# Mutating a minibinder against a bacterial DUF1844 domain

This site on a bacterial DUF1844 domain-containing protein poses a mixed chemical problem. Aromatic and aliphatic side chains share a helical surface with charged ones, so a binder has to cover the nonpolar groups while accommodating the charges beside them. Every structure and effect on binding described here came from a computational prediction, and none was measured.

Target sequence: MATRDTDRPTNDTGERDNTCRQTPPLPDVTFSTFVLSLNTSALCHLGEMDDPVSGKRCVDLVLAKQAIDTLALLQEKTAGNLTEEEAALLEHILFDLRLRFVKAKA

Starting binder, 90 residues: SREAVIRSRLASIARLVEEARRRNGLSSEQEERLYRVIGELLAELQKNGKISESEVLERFEEHGIPELFEPDGEEIARRLAREIAELARQ

The two are predicted to dock like this:
């Protein structure tokens, strides 16, 4: 047998895929999942992760800084309204991204 | 656990840096210098496995880090240097 269907979203049938796949449950939208998504975006723009659309690593310091500044704005606007866990997460994210940003500028 | 201690130490470093940054209204250049020096020290620690408090303080003074944190800049720098050096000890 020599059937190779490398571009299918399906199992091994040589035809079209008639099976609708069930999407796994998506995470709830919470403050933590929101800031983690921004962290992922910043890491992509810093060249620390592959861009999920292109599959490439591209450094874009303008967009990286924009993502970092967005997180900083969130920290300012949410001051006094975060749980300890949320505040610690955001603080850690900003510290890490700022370290990576200056490394990328060098 | 060892990982939990390292994570707690890194959180202490982050908190001290971010509080000092907020207190002082740093310019873009001052902020970049602060993070560059800290990042370089953490990278040296990762590479060499150790760094002393006095080595961190010398680096801070060389780059004018205590001046970024008035009025308690020397105390803040000393605490930060201790936290970084203790990270090596875990």
């Amino acid at each position: 047998m020599a059937t190779r269907d490398t571009d299918r979203p399906t199992n091994d049938t040589g035809e079209r895929d008639n099976t609708c796949r069930q999407t796994p449950p998506l995470p709830d939208v919470t403050f933590s999942t929101f800031v983690l998504s921004l962290n992922t975006s910043a890491l992509c723009h810093l060249g620390e992760m592959d861009d999920p659309v292109s599959g490439k690593r591209c450094v874009d310091l303008v967009l990286a800084k924009q993502a970092i500044d967005t997180l900083a704005l969130l920290q300012e606007k949410t001051a006094g309204n975060l749980t300890e866990e949320e505040a610690a997460l955001l603080e850690h994210i900003l510290f890490d991204l700022r370290l990576r940003f200056v490394k990328a500028k060098a | 656990s060892r990982e939990a201690v390292i994570r707690s130490r890194l959180a202490s470093i982050a908190r001290l840096v971010e509080e000092a940054r907020r207190r002082n209204g740093l310019s873009s250049e001052q902020e970049e210098r602060l993070y560059r020096v800290i990042g370089e020290l953490l990278a040296e620690l990762q590479k060499n496995g150790k760094i002393s408090e006095s080595e961190v303080l010398e680096r801070f003074e060389e780059h004018g880090i205590p001046e970024l944190f008035e009025p308690d800049g020397e105390e803040i720098a000393r605490r930060l240097a201790r936290e970084i050096a203790e990270l090596a000890r875990q």

In the starting model, the binder's first helix placed Ile13, Ala14 and Val17 against target Phe95. Binder Arg15 and Glu18 touched target Glu91, while Glu18 formed a salt bridge with target Arg98, which also lay against binder Arg21. On the second helix, Tyr35 covered target Phe95, Arg98 and Leu99, and Ile38 also met Leu99. Binder Glu32 and Arg36 rested on target Val102, with Glu32 also pairing with target Lys105.

All mutations were in the binder. Each mutant was built on the running best, initially the starting design.

## 1. Y35I and Q46Y

The binder with Y35I and Q46Y was predicted to bind far less avidly than the running best. No reliable pose emerged. Both sites were on helix 2, but Gln46 had no steady contact, whereas Tyr35 had spanned target Phe95, Arg98 and Leu99. Replacing that broad ring with a short, branched side chain was the likelier cause.

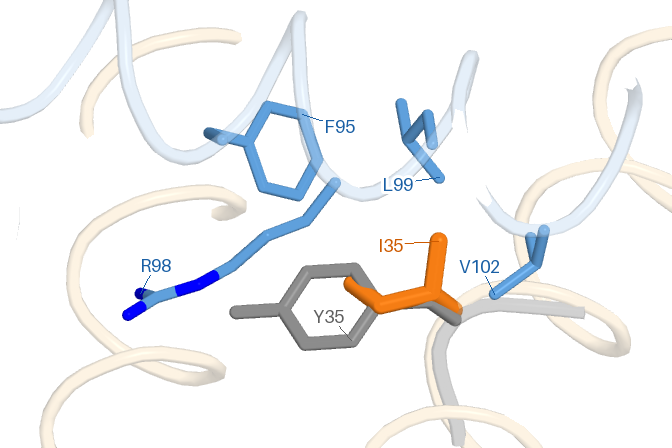
Y35I overlaid on the earlier pose near target Phe95, Arg98, Leu99 and Val102, with the old side chain gray, the new one orange and target residues blue. These views use one predicted model apiece and draw its polar contacts as dashes; the text goes by what most predictions agree on, which may be fewer bonds.

## 2. E31M and E32Q

Set against the running best, the E31M/E32Q mutant showed far inferior computed binding. It could not be placed with confidence. On helix 2, Glu31 had grazed target Arg98, and Glu32 had paired with target Lys105. Removing two negative charges beside this basic patch may have been costly.

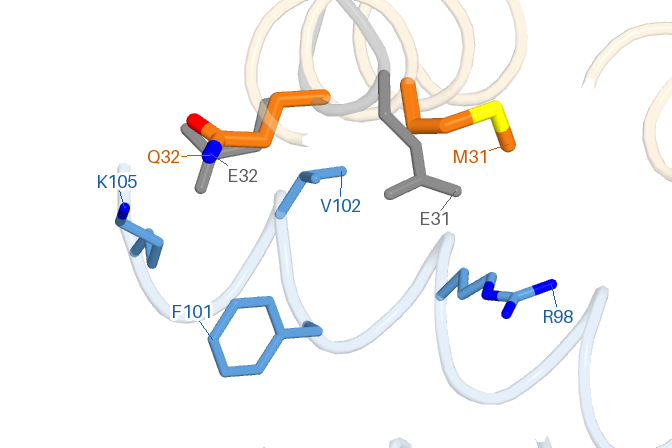
E32Q and E31M overlaid on the earlier pose near target Arg98, Phe101, Val102 and Lys105.

## 3. Y35I and H63F

Carrying Y35I and H63F, the binder greatly underperformed the running best in predicted binding. Its position on the target was again uncertain. His63, on helix 3, had made no lasting contact. Two similar results with different partner mutations pointed toward the loss of the Tyr35 ring.

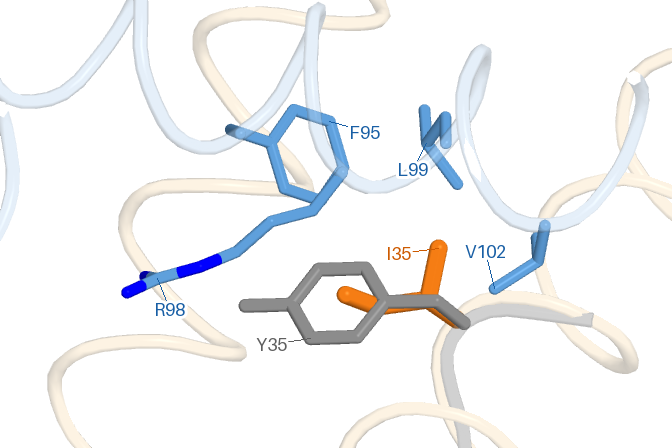
Y35I superimposed on the earlier pose beside target Phe95, Arg98, Leu99 and Val102.

## 4. R15E and R36K

With R15E and R36K, the binder was expected to bind much less avidly than the running best. The model gave no dependable arrangement. Arg15 on helix 1 had lain against target Glu91, so a glutamate there plausibly introduced repulsion. Lys36 preserved the charge of Arg36, which had rested on target Val102, but its effect could not be separated.

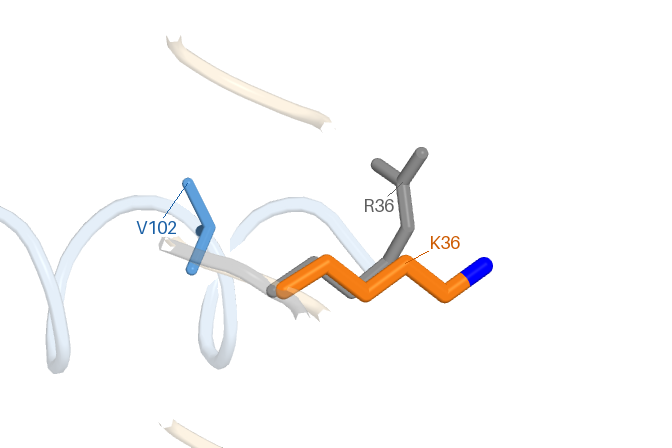
R36K overlaid on the earlier pose beside target Val102.

## 5. S28D and G39Y

The S28D/G39Y mutant proved superior to the running best in modelled binding. Ser28, previously without a steady contact, became an aspartate that formed a salt bridge with target Lys65. Further along helix 2, Gly39 had scarcely reached target Leu99, whereas Tyr39 lay against target Val102 and Lys103. A ring can cover both a valine and the hydrocarbon stem of a lysine, so either new contact could have helped. Both mutations were carried forward.

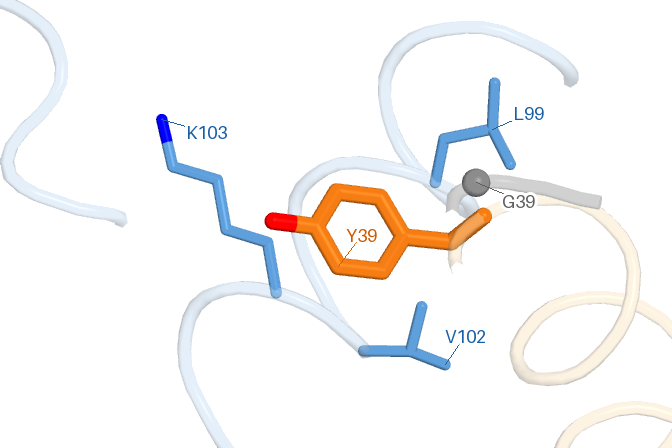
G39Y with target Leu99, Val102 and Lys103.

## 6. Y35I and Y39G

The binder bearing Y35I and Y39G fell far short of the running best in predicted binding. No trustworthy pose remained. The two tyrosines had together covered the target from Phe95 to Lys103. Since the starting design had docked with Gly39, that reversion alone seemed unlikely to explain the result.

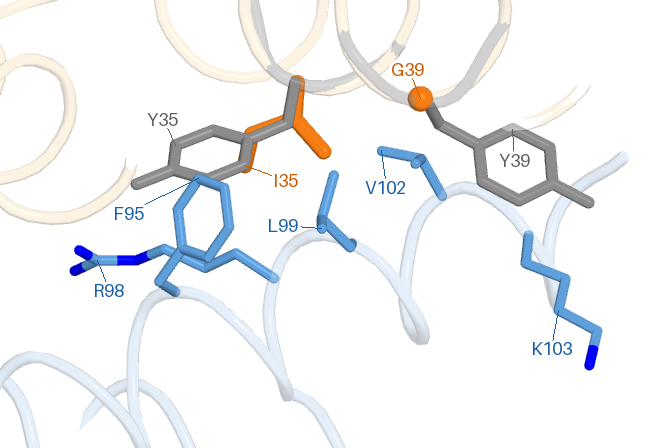
Y35I and Y39G overlaid on the earlier pose near target Phe95, Arg98, Leu99, Val102 and Lys103.

## 7. E18D and E31D

The binder with E18D and E31D was predicted to bind more avidly than the running best. Both acids had formed salt bridges with target Arg98 in the preceding model. The shorter Asp18 instead hydrogen-bonded to target Gln75 and stayed against the like-charged Glu91, while Asp31 only brushed Arg98. The hydrogen bond may have helped, but with two salt bridges gone, the contacts did not readily explain the gain. Both mutations were kept.

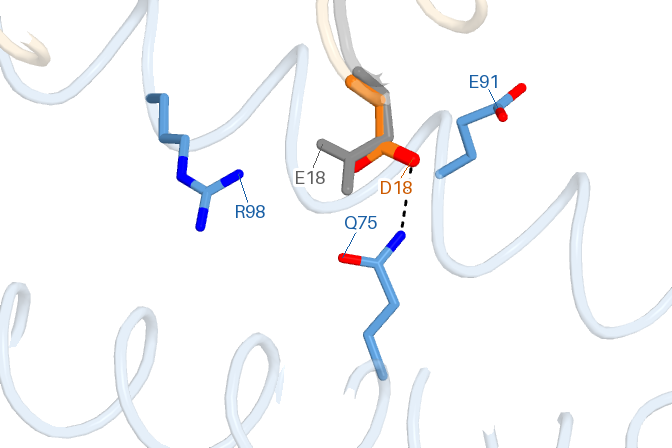
E18D with target Gln75, Glu91 and Arg98.

## 8. R21L and E32L

Compared with the running best, the R21L/E32L mutant had inferior predicted binding. Leu21 removed a positive charge near target Arg98 but also lost contact with it. Leu32 exchanged the salt bridge to target Lys105 for a nonpolar contact with target Phe101, which apparently did not make up for the losses.

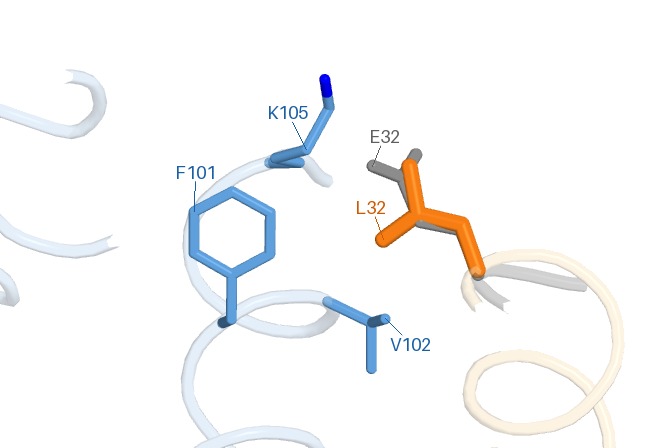
E32L with target Phe101, Val102 and Lys105.

## 9. R15Q and Y39R

Carrying R15Q and Y39R, the binder did far worse than the running best in computed binding. It found no well-defined placement. Gln15 could not reproduce the salt bridge that Arg15 now made with target Glu91, and Arg39 put a positive charge where a ring had met target Val102 and Lys103. Either could have been responsible.

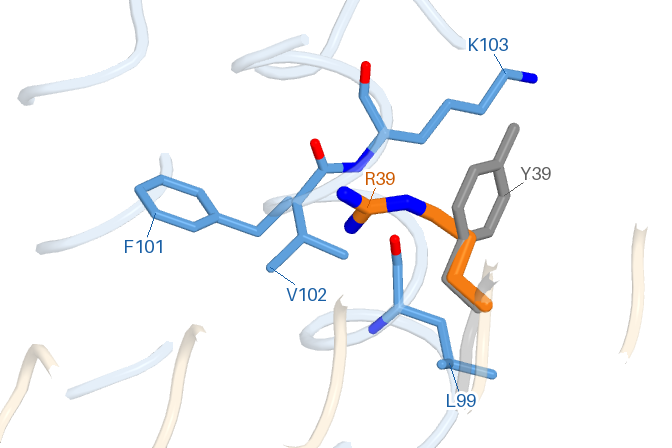
Y39R overlaid on the earlier pose near target Leu99, Phe101, Val102 and Lys103.

## 10. I13L and R21N

With I13L and R21N, the binder was expected to bind about as avidly as the running best. Leu13 met target Phe95 as its isomer had. Asn21 barely reached target Arg98, so lost packing may have been offset by relief of charge repulsion. Neither mutation was retained.

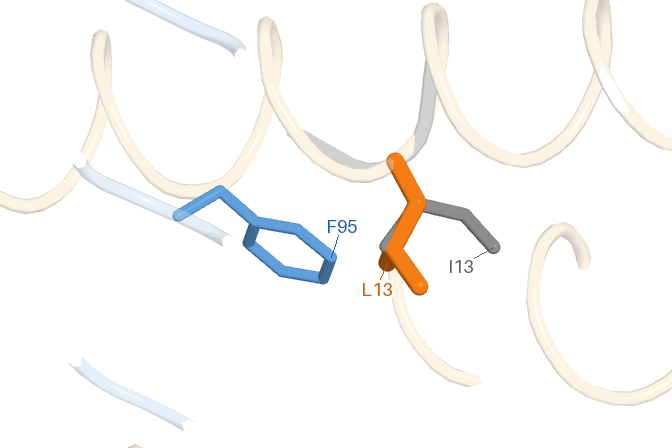
I13L with target Phe95.

## 11. R21K and R22Q

The R21K/R22Q mutant was essentially indistinguishable from the running best in modelled binding. On helix 1, Lys21 kept a positive charge near target Arg98 without packing against it, and Gln22 lost a marginal contact with target Gln75. Binder Val17 also left target Phe95. These contacts appeared dispensable here, and the running best stood.

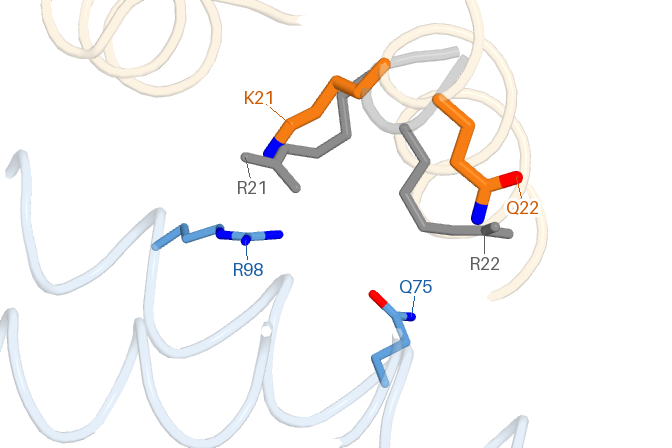
R21K and R22Q with target Gln75 and Arg98.

## 12. A11N and D18Y

The binder bearing A11N and D18Y roughly matched the running best in predicted binding. On helix 1, Asn11 grazed target His92, where alanine had made no steady contact. Tyr18 lay against target Gln75 and Glu91, perhaps compensating for the lost hydrogen bond by added packing and the removal of a like charge. Binder Arg21 stopped packing against target Arg98. The pair was not adopted.

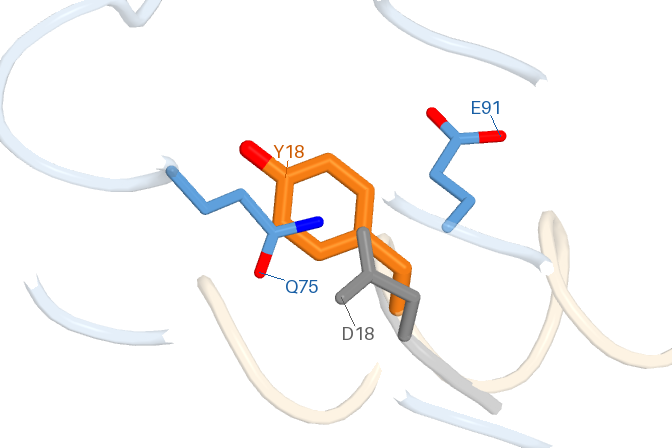
D18Y with target Gln75 and Glu91.

## 13. N24A and Y35F

The binder with N24A and Y35F was predicted to bind more avidly than the running best. Position 24, on helix 1, had no steady contact before or after. Phe35 kept the tyrosine's contacts with target Phe95, Arg98, Leu99 and Val102, and binder Glu32 gained one with target Phe101. Dropping the hydroxyl may have suited this largely nonpolar patch, although alanine could also have stabilized its helix. Both mutations were carried forward.

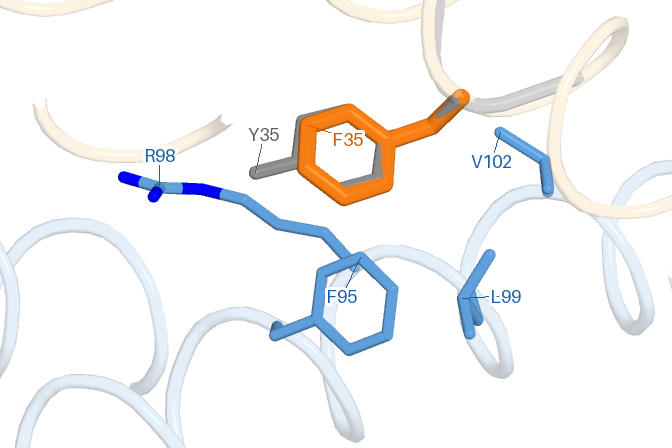
Y35F with target Phe95, Arg98, Leu99 and Val102.

## 14. A14L and E32D

Set against the running best, the A14L/E32D mutant showed far inferior computed binding. Its pose was unresolved. Ala14 had sat against target Phe95, where leucine may have been too bulky. Asp32 kept its charge but may have been too short to reach target Phe101 and Lys105.

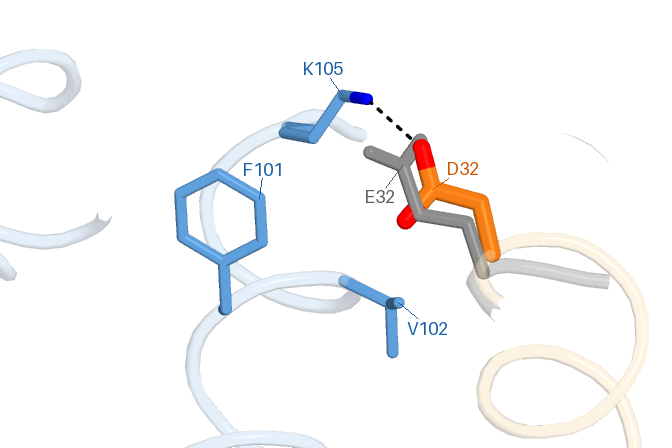
E32D overlaid on the earlier pose near target Phe101, Val102 and Lys105.

## 15. F35L and Y39V

Carrying F35L and Y39V, the binder greatly underperformed the running best in predicted binding. No convincing complex formed in the model. Both replacements were hydrophobic but smaller than the rings that had covered target Phe95, Arg98, Leu99, Val102 and Lys103, suggesting that size and shape mattered too.

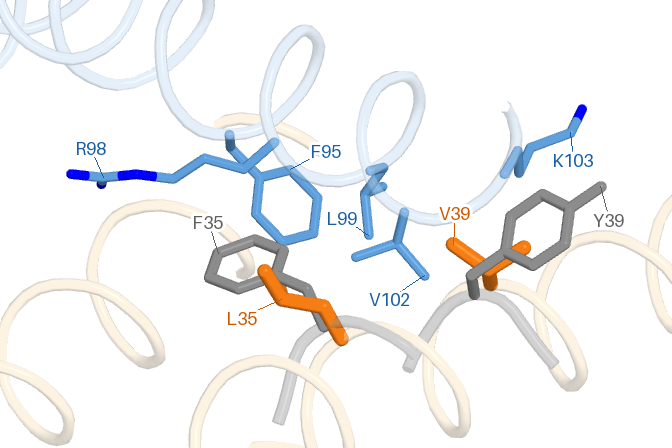
F35L and Y39V overlaid on the earlier pose near target Phe95, Arg98, Leu99, Val102 and Lys103.

## 16. E32F and R36E

With E32F and R36E, the binder was expected to bind about as avidly as the running best. Phe32 gave up the salt bridge but spread across target Phe101, Val102 and Lys105. Glu36 still touched Val102 but lost the arginine's hydrogen bond to its backbone, and binder Phe35 slipped off that valine. Broader packing at position 32 may have balanced these losses. The running best was unchanged.

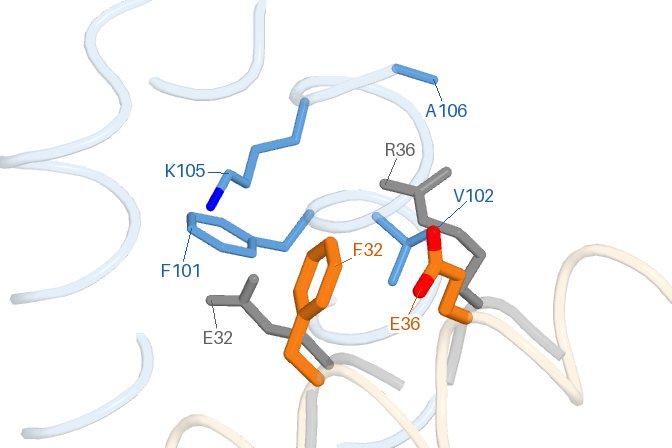
E32F and R36E with target Phe101, Val102, Lys105 and Ala106.

## 17. D31F and F35I

The D31F/F35I mutant was inferior to the running best in modelled binding. Asp31 had by now formed a salt bridge with target Arg98, which Phe31 replaced with packing. Ile35 held target Arg98, Leu99 and Val102 but missed Phe95.

Elsewhere, binder Asp18 moved from target Glu91 to pair with Arg98, and binder Tyr39 reached Leu99. Binder Arg21 and Glu32 lost their packing on Arg98 and Phe101, respectively. Isoleucine thus allowed a pose in this setting, but seemed an incomplete substitute for the ring.

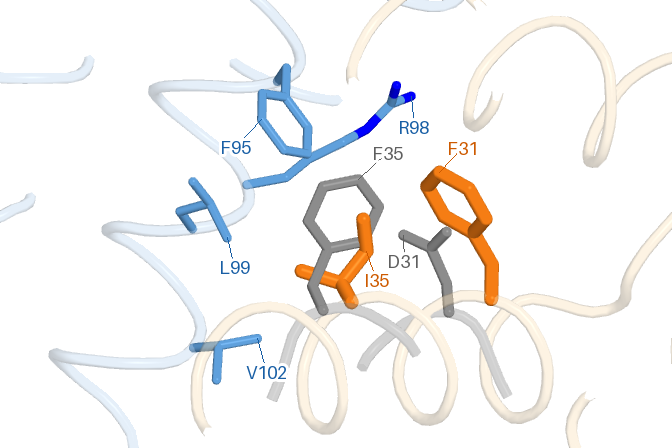
F35I and D31F with target Phe95, Arg98, Leu99 and Val102.

## 18. R21F and F35L

The binder bearing R21F and F35L fell far short of the running best in predicted binding. Phe21 lay against target Arg98 without the charge repulsion, but Leu35 retained only Arg98 and Val102, losing Phe95 and Leu99. Binder Asp31 lost its salt bridge, Glu32 left target Phe101, and Tyr39 left target Val102. A poorer fit at position 35 may have loosened helix 2, though Phe21 could have contributed.

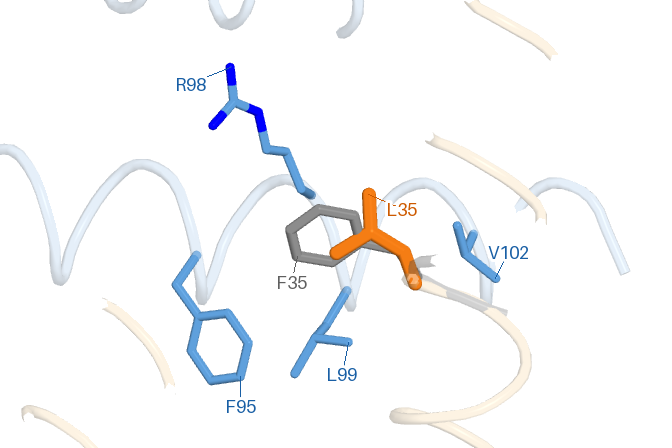
F35L with target Phe95, Arg98, Leu99 and Val102.

## The final design

The best design overall was mutant 13, which combined E18D, N24A, S28D, E31D, Y35F and G39Y. Its interface was modelled with confidence, and its predicted binding was far better than that of the starting design.

Final binder: SREAVIRSRLASIARLVDEARRRAGLSDEQDERLFRVIYELLAELQKNGKISESEVLERFEEHGIPELFEPDGEEIARRLAREIAELARQ

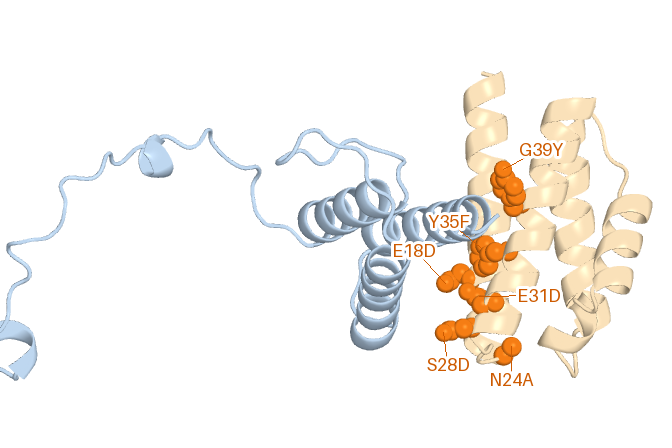
The final complex, with the target pale blue, the binder pale orange and side chains that differ from the start as orange spheres.

## What this target wants from a binder

The predictions favored an aromatic ring at binder position 35, covering target Phe95, Arg98, Leu99 and Val102. The best design had phenylalanine there, and every mutant with isoleucine or leucine ranked lower, although each carried a second mutation. Tyr39 extended the coverage to target Lys103. Binder Ile13, Ala14, Val17 and Ile38 completed the nonpolar surface around target Phe95, with leucine tolerated at 13 and a small side chain the safer choice at 14.

Around this core, the models favored complementary charges: binder Arg15 against target Glu91, and binder Asp28, Asp31 and Glu32 against target Lys65, Arg98 and Lys105, respectively. Position 32 also accepted phenylalanine alongside R36E, whereas mutants with glutamine, leucine or aspartate there did worse. Positions 18 and 21 appeared more permissive.

The changes to avoid, as far as paired mutations could show, were replacing the rings at 35 and 39 with smaller side chains, removing the positive charge at 15, and placing one at 39 beside target Lys103.